Designing an antibody Fv against a PadR family transcriptional regulator from Bacillales

Target sequence: MNNKVALTESIYYILLSLEEPLHGYGIIQKINRLSNDRIDMAAGTLYGALNTLIKKEWIELVSENGPKGKKEYQITDIGIEVLQQEILRLKELVTNGDLYLRGELY

Starting Fv, with heavy and light chains each numbered sequentially: VH: QVQLQESGPGLVKPSETLSLTCTVSGGSLFFFYFSWVRQPPGKGLEWIGYIKYNGKTSYNPSLKSRLTISVDMSKSQFSLTLSSATAADTAVYYCAREKRKNGTLILAYWGQGTLVTVSS VL: DIVMTQSPLSLPVTPGEPASISCRSSQSLLNSYGRISLAWYLQKPGQSPQLLIYLASKRASGVPDRFSGSGSGTDFTLKISRVEAEDVGVYYCMQTVQDPFTFGQGTRLEIK

Structure prediction before any mutation:
Amino acid sequence: MNNKVALTESIYYILLSLEEPLHGYGIIQKINRLSNDRIDMAAGTLYGALNTLIKKEWIELVSENGPKGKKEYQITDIGIEVLQQEILRLKELVTNGDLYLRGELY
Amino acid sequence: QVQLQESGPGLVKPSETLSLTCTVSGGSLFFFYFSWVRQPPGKGLEWIGYIKYNGKTSYNPSLKSRLTISVDMSKSQFSLTLSSATAADTAVYYCAREKRKNGTLILAYWGQGTLVTVSS
Amino acid sequence: DIVMTQSPLSLPVTPGEPASISCRSSQSLLNSYGRISLAWYLQKPGQSPQLLIYLASKRASGVPDRFSGSGSGTDFTLKISRVEAEDVGVYYCMQTVQDPFTFGQGTRLEIK
């Protein structure tokens, strides 16, 4: 049963960082920049998540011998759909939160 | 599934601007590349250019000086304009969305095509 | 520009027999990730092109296994092990390793 389970922040940022092919350390660096230094993901955590995402077919291994001989990964069409649905979910959350802050939610 | 549909005037006068729109439904534009391809009657396929969801483009050099491709994410549309049209621009125009596989761009989803005739 | 040259340009075939179409590129289609950026399309009469083969040898979803692609470097082949009436149309190879993307001239497959 496919369900629309919220993504962890780590999974969200991994998917977002893989528009173009990127190796593991590059992913860590990109997540750090996107989060304004808030997220510093350990390599073991990253590679465990990458394995899971490959099994779900949300990302794929593009090359085992990319630039400098490193494995590179990229988001798939399935992963893009998942990411798009998560963005829509987050927009709903932000919209409703803002309505409560202004006192306008019905 | 993702569907693409071309629309625009079927007849364009010489020296005027050819203008087409592709409407994307049943799928996301996010992260994807979108191409225009044309086919003069009885002839082969010619790639015109692509646009990425974020507005970045690549144009066929043979058309670049007259060509603009644009995207409107709010309408799920991307568009083609080709200025100073001539009879050589008479063709069936297709829009297509790429499929990503192993670091390559593959035109997996195509519209039905629309004939544009450039004639007095 | 990478020139893509197909042969033959016209291919009459008796139903049930094999067919083979050649595509040659003016330079290597190997991309920076070690993949061959070559695809094959079929345009049936009155229809849009449809993807058959990508990465030189991978069948697109729903494509019968009588279609196969092979090749490397600059020399590529599409084979149909047993031609059926629904295979009639024009076959195009296309490279996407380098802008501008380019197609071969097309091979018209017809039933004798």

All structures and binding effects here are computed predictions, not experimental measurements.

Candidate 1. Heavy R97K, heavy R100F and light Y33L enter together. In the starting design, our current lead, heavy Arg97 forms a salt bridge with target Asp77, heavy Arg100 hydrogen-bonds to the backbone of target Glu19, and light Tyr33 rests against target Pro21, Ser63 and Glu72. Predicted binding gives the current lead a large advantage. The variant has no reliable modelled pose, and the blame cannot be assigned to any one substitution.

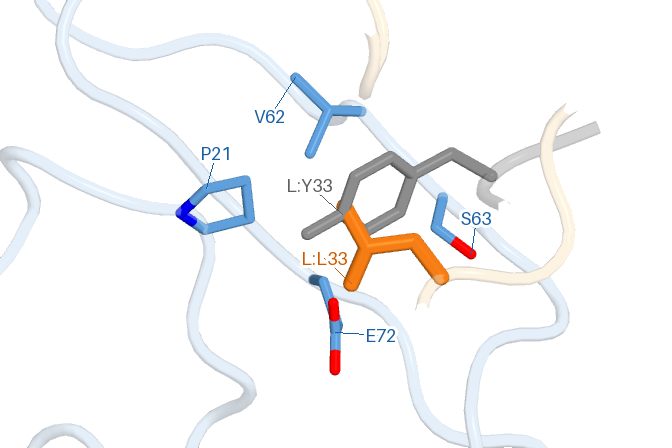
Light Y33L beside target Pro21, Val62, Ser63 and Glu72, with the old side chain gray, the new one orange and target residues blue. These views use one predicted model apiece and draw its polar contacts as dashes; the text follows the consensus of the predictions, so the two can differ.

Candidate 2. Heavy F31V changes a CDR-H1 ring that lies against target Leu16, Glu19, Ile75, Ile80 and Leu83. Relative to the current lead, it makes the Fv a far poorer predicted binder. No dependable pose emerges. Valine is hydrophobic too, but probably too short to fill this largely nonpolar patch.

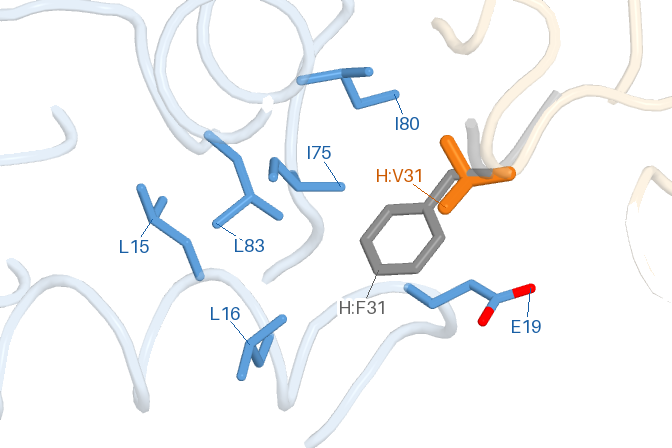
Heavy F31V with target Leu16, Glu19, Ile75, Ile80 and Leu83.

Candidate 3. Heavy F31G removes the same side chain, while heavy K99D reverses the charge of a CDR-H3 lysine that only grazes target Asp77. The computed verdict is strongly destabilizing for binding, and the complex again cannot be modelled with confidence. Glycine presumably leaves the patch bare, and the new aspartate may be repelled by Asp77, though the two effects are not separated.

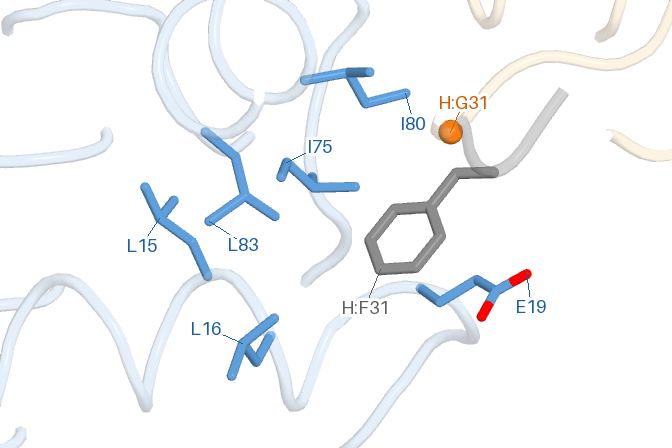
Heavy F31G with target Leu16, Glu19, Ile75, Ile80 and Leu83.

Candidate 4. This candidate combines heavy S28G, F31W and Y53R. Heavy Ser28 hydrogen-bonds to target Gln84, heavy Phe31 covers the nonpolar patch, and heavy Tyr53, in CDR-H2, leans on target Glu19. The predicted advantage goes to the current lead by a wide margin. The variant's placement is uncertain. Tryptophan may be too bulky for the patch, but the other substitutions could also be responsible.

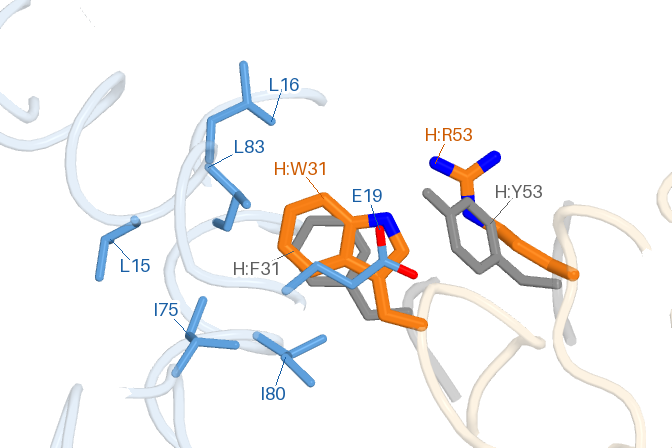
Heavy F31W and Y53R with target Leu16, Glu19, Ile75, Ile80 and Leu83.

Candidate 5. Heavy S28R replaces the serine bonded to target Gln84, and heavy F30Y adds a hydroxyl to a ring that touches target Leu83 and Ile87. Together they make a poorer predicted binder than the current lead. Arg28 gains a salt bridge to target Glu81 and lies along Gln84, but Tyr30 now rests on Gln84 instead of the nonpolar pair. Heavy Phe31 also loses target Leu16, and heavy Arg97 loses Asp77. The new salt bridge apparently does not pay for the disturbance around it.

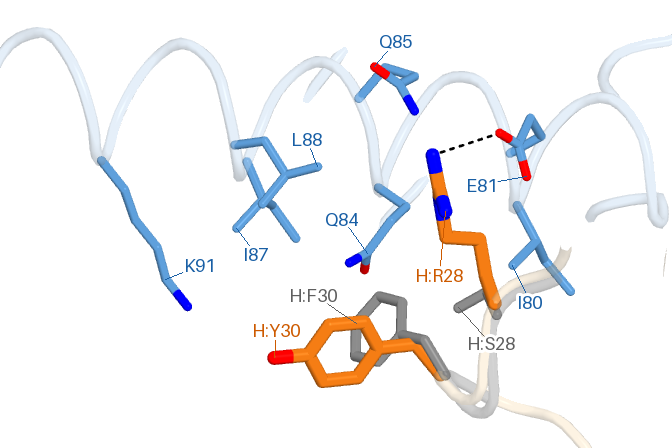
Heavy F30Y and S28R with target Ile80, Glu81, Gln84 and Ile87.

Candidate 6. Heavy F30I alone exchanges that ring on target Leu83 and Ile87 for a branched aliphatic side chain. The prediction is stabilizing for binding. Ile30 gives up Ile87 and settles against target Ile80, Leu83 and Gln84. Its compact shape probably fits this helix face better, next to heavy Phe31. F30I is carried forward in the current lead.

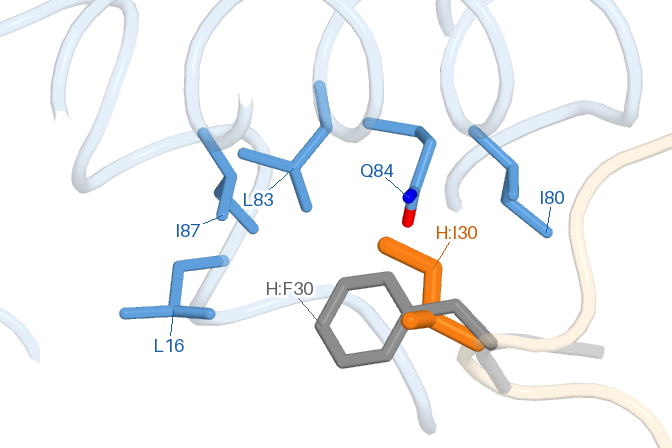
Heavy F30I with target Ile80, Leu83, Gln84 and Ile87.

Candidate 7. Heavy R100Q replaces the CDR-H3 arginine that hydrogen-bonds to the backbone of target Glu19. In predicted binding, the advantage lies with the current lead. Gln100 loses that bond and only brushes target Glu60 and Asp77. Glutamine can donate hydrogen bonds, but it likely lacks the reach needed here, and it brings no positive charge to an acidic neighborhood.

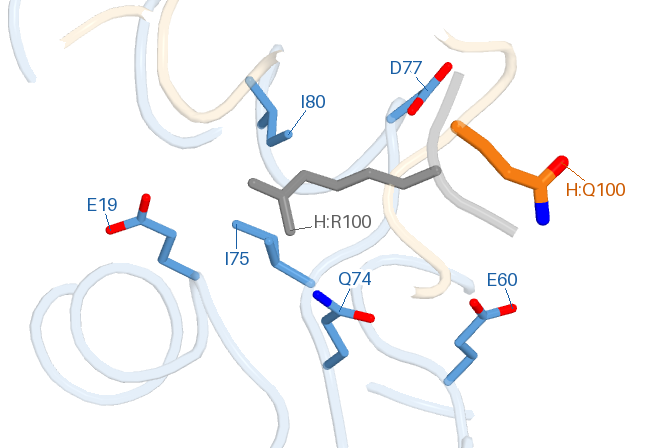
Heavy R100Q with target Glu19, Glu60, Gln74 and Asp77.

Candidate 8. Heavy F31P puts proline in place of the ring covering target Leu16, Ile75 and their neighbors. The resulting Fv is expected to bind far more poorly than the current lead. It finds no trustworthy pose. Like valine, proline probably cannot span the patch, and its restricted backbone may also distort CDR-H1.

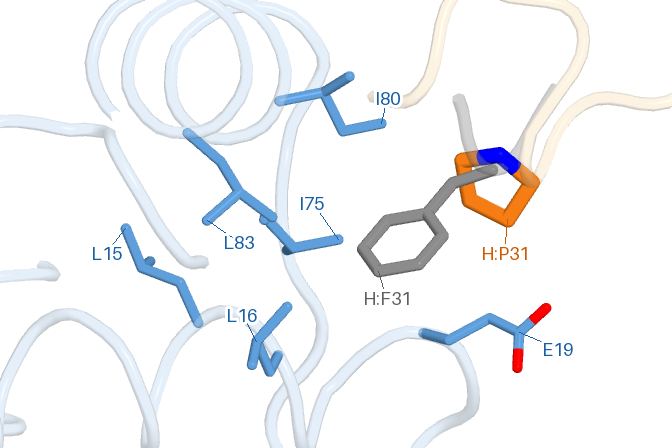
Heavy F31P with target Leu16, Glu19, Ile75, Ile80 and Leu83.

Candidate 9. Heavy Y53W enlarges a tyrosine that, in the current lead, both lies against target Glu19 and hydrogen-bonds to it. The modelled effect is destabilizing for binding. Trp53 keeps both interactions, so the contacts do not explain the loss.

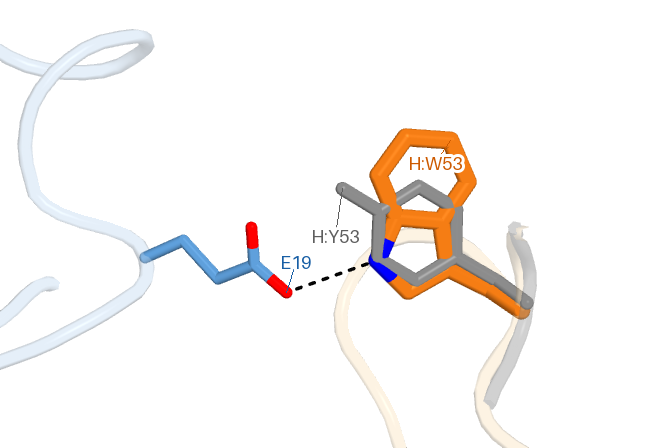
Heavy Y53W with target Glu19.

Candidate 10. Heavy Y33R is paired with heavy N102L. Heavy Tyr33 by now has only marginal contact with target Glu20, while heavy Asn102 makes a backbone hydrogen bond to target Glu60. This comparison gives the variant the advantage in predicted binding. Leu102 keeps the backbone bond and adds packing against Glu60, whereas Arg33 has no persistent partner on the target. Elsewhere, heavy Ser28 shifts its hydrogen bond from Gln84 to Glu81, and heavy Arg100 gains a backbone hydrogen bond to Asp77 and contact with Ile80. Leucine may help by covering the glutamate's nonpolar stem, and arginine through its charge near an acidic surface, but neither is tested alone. Both join the current lead.

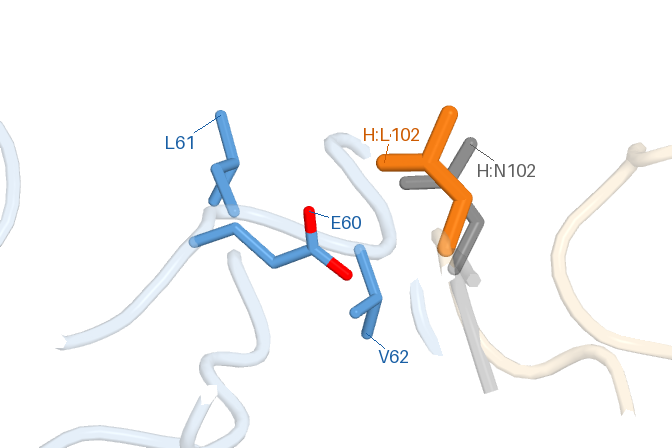
Heavy N102L with target Glu60, Leu61 and Val62.

Candidate 11. Heavy K101F and light R35L each swap a positive side chain for a hydrophobic one. Heavy Lys101 forms a salt bridge with target Glu60, and light Arg35, in CDR-L1, hydrogen-bonds to the backbone of target Val62. Relative to the current lead, the pair makes a poorer predicted binder. Neither new residue holds a lasting contact, and the heavy chain also loses its Ser28 bond to Glu81, its Phe31 contact with Leu16 and its Arg100 bond to Asp77. This stretch of target strand seems to need polar partners.

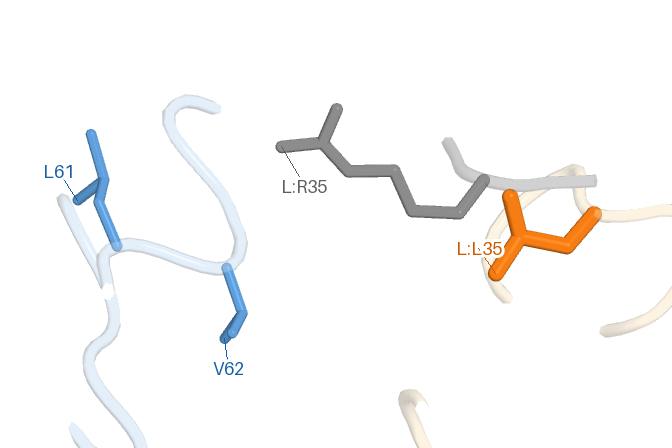
Light R35L with target Leu61 and Val62.

Candidate 12. Heavy F32Y, heavy G103F and light Y33F come together. Heavy Phe32 sits on target Asp77 and Ile80, heavy Gly103 skims Glu60, Val62 and Gln74, and light Tyr33 rests on Pro21, Val62 and Ser63. The combination is predicted to be strongly destabilizing for binding. Tyr32 hydrogen-bonds to Asp77 and stays on Ile80. Phe103 lands on Pro21 and Val62, while light Phe33 loses steady contact. The heavy Leu102 and light Arg35 hydrogen bonds disappear, as does the heavy Arg97 salt bridge. Plausibly the ring at 103 crowds out its neighbors, although the missing light-chain hydroxyl may matter too.

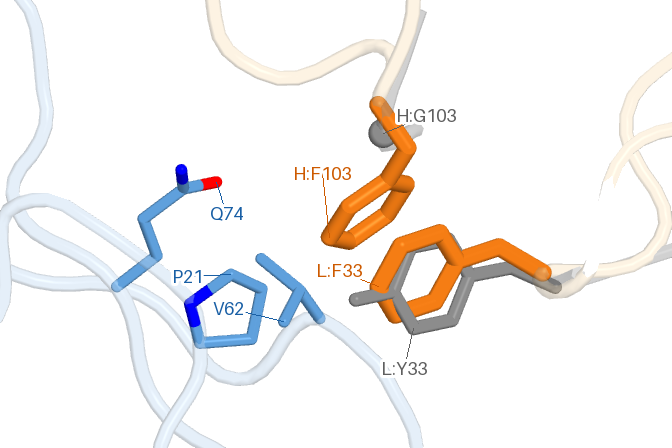
Light Y33F and heavy G103F with target Pro21, Val62 and Gln74, the old binder laid onto the new pose.

Candidate 13. Heavy F32Y now accompanies heavy K101R and light R35H. The old residues respectively cover target Asp77 and Ile80, form a salt bridge with Glu60, and bond to the Val62 backbone. Predicted binding favors the variant over the current lead. Tyr32 keeps its packing and adds a hydrogen bond to Asp77, although heavy Arg97 loses its salt bridge there. Arg101 still pairs with Glu60, and light His35 still bonds to Val62. Adding a bond while preserving these polar links may explain the gain, but no substitution can be credited alone. All three pass into the current lead.

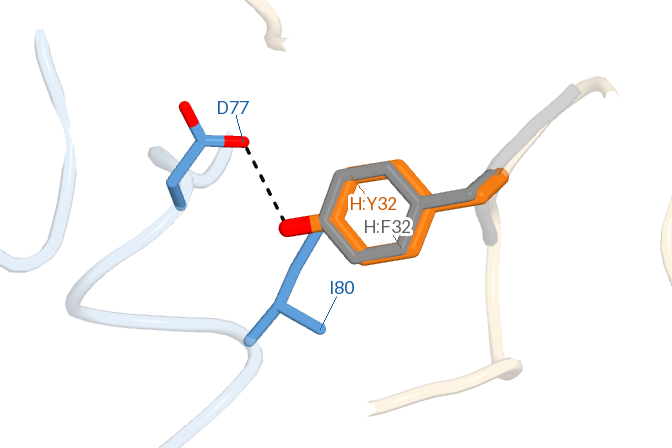
Heavy F32Y with target Asp77 and Ile80.

Candidate 14. Heavy F31A trims the ring on the nonpolar patch to a methyl group, and heavy R100Q replaces the arginine bonded to target Glu19 and Asp77. Against the current lead, this is a much poorer predicted binder. No credible pose is found, in keeping with the earlier results for small residues at 31 and for glutamine at 100.

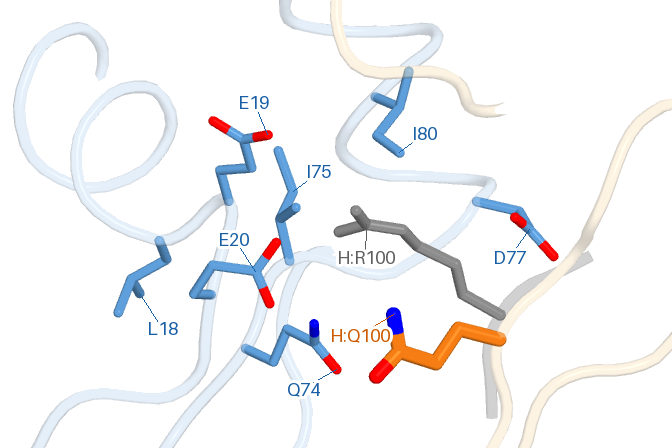
Heavy R100Q with target Glu19, Gln74, Asp77 and Ile80, the variant laid onto the earlier design's pose.

Candidate 15. Heavy I30L, R100Q and R101V are combined. Heavy Ile30 lies on target Ile80, Leu83 and Gln84, heavy Arg100 bonds to Glu19 and Asp77, and heavy Arg101 pairs with Glu60. The computed effect on binding is strongly destabilizing. Leu30 trades the packing for a backbone hydrogen bond to Gln84, Gln100 bonds to Gln74 instead, and Val101 scarcely reaches Glu60. Heavy Ser28 loses Glu81 and Gln84, and heavy Phe31 loses Glu19 while gaining Ile87. Heavy Arg97 regains its salt bridge with Asp77, and heavy Lys99 packs there too. These gains apparently cannot offset the loss of two positive charges and the shift in CDR-H1.

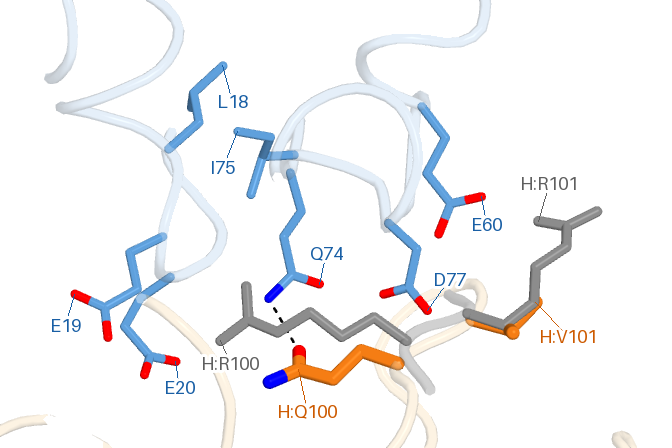
Heavy R100Q and R101V with target Glu19, Glu60, Gln74 and Asp77.

The best design overall is candidate 13, carrying heavy F30I, F32Y, Y33R, K101R and N102L with light R35H. It is predicted to bind far better than the starting Fv, and its interface is modelled with confidence.

Final sequence: VH: QVQLQESGPGLVKPSETLSLTCTVSGGSLIFYRFSWVRQPPGKGLEWIGYIKYNGKTSYNPSLKSRLTISVDMSKSQFSLTLSSATAADTAVYYCAREKRRLGTLILAYWGQGTLVTVSS VL: DIVMTQSPLSLPVTPGEPASISCRSSQSLLNSYGHISLAWYLQKPGQSPQLLIYLASKRASGVPDRFSGSGSGTDFTLKISRVEAEDVGVYYCMQTVQDPFTFGQGTRLEIK

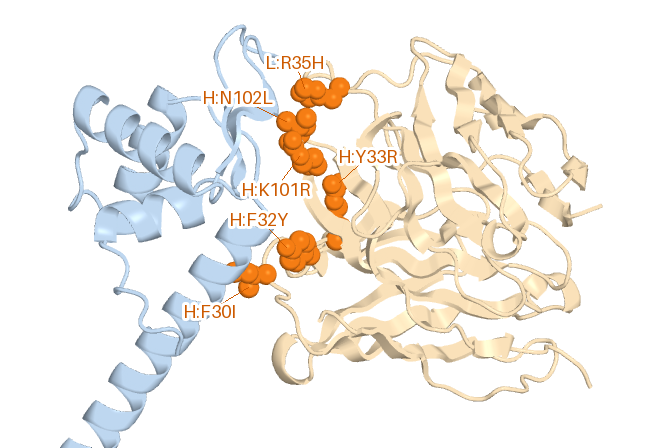
The whole final complex, with the target pale blue, the binder pale orange and side chains that differ from the start as orange spheres.

What does this target want from a binder? The predictions favor a hydrophobic anchor in CDR-H1: phenylalanine at heavy 31 over target Leu16, Ile75, Ile80 and Leu83, with isoleucine beside it at heavy 30. Around this anchor, they favor partners for the target's acidic residues. Heavy Ser28 bonds to Glu81, heavy Tyr32 to Asp77 and heavy Tyr53 to Glu19, while heavy Lys52, never varied, pairs with Glu19 and Glu20. In CDR-H3, the preferred pattern is arginine at 100 reaching the Glu19 backbone, a positive side chain at 101 facing Glu60, and leucine at 102 packed against that glutamate. On the light chain, it is tyrosine at 33 against target Pro21, Val62, Ser63 and Pro67, and a hydrogen-bond donor at 35 for the Val62 backbone.

The predictions argue most clearly against replacing heavy Phe31, and also against glutamine at heavy 100 and tryptophan at heavy 53. With less certainty, since these substitutions come only in combinations, they disfavor hydrophobic residues at heavy 101 and light 35, a bulky ring at heavy 103, and replacing light Tyr33.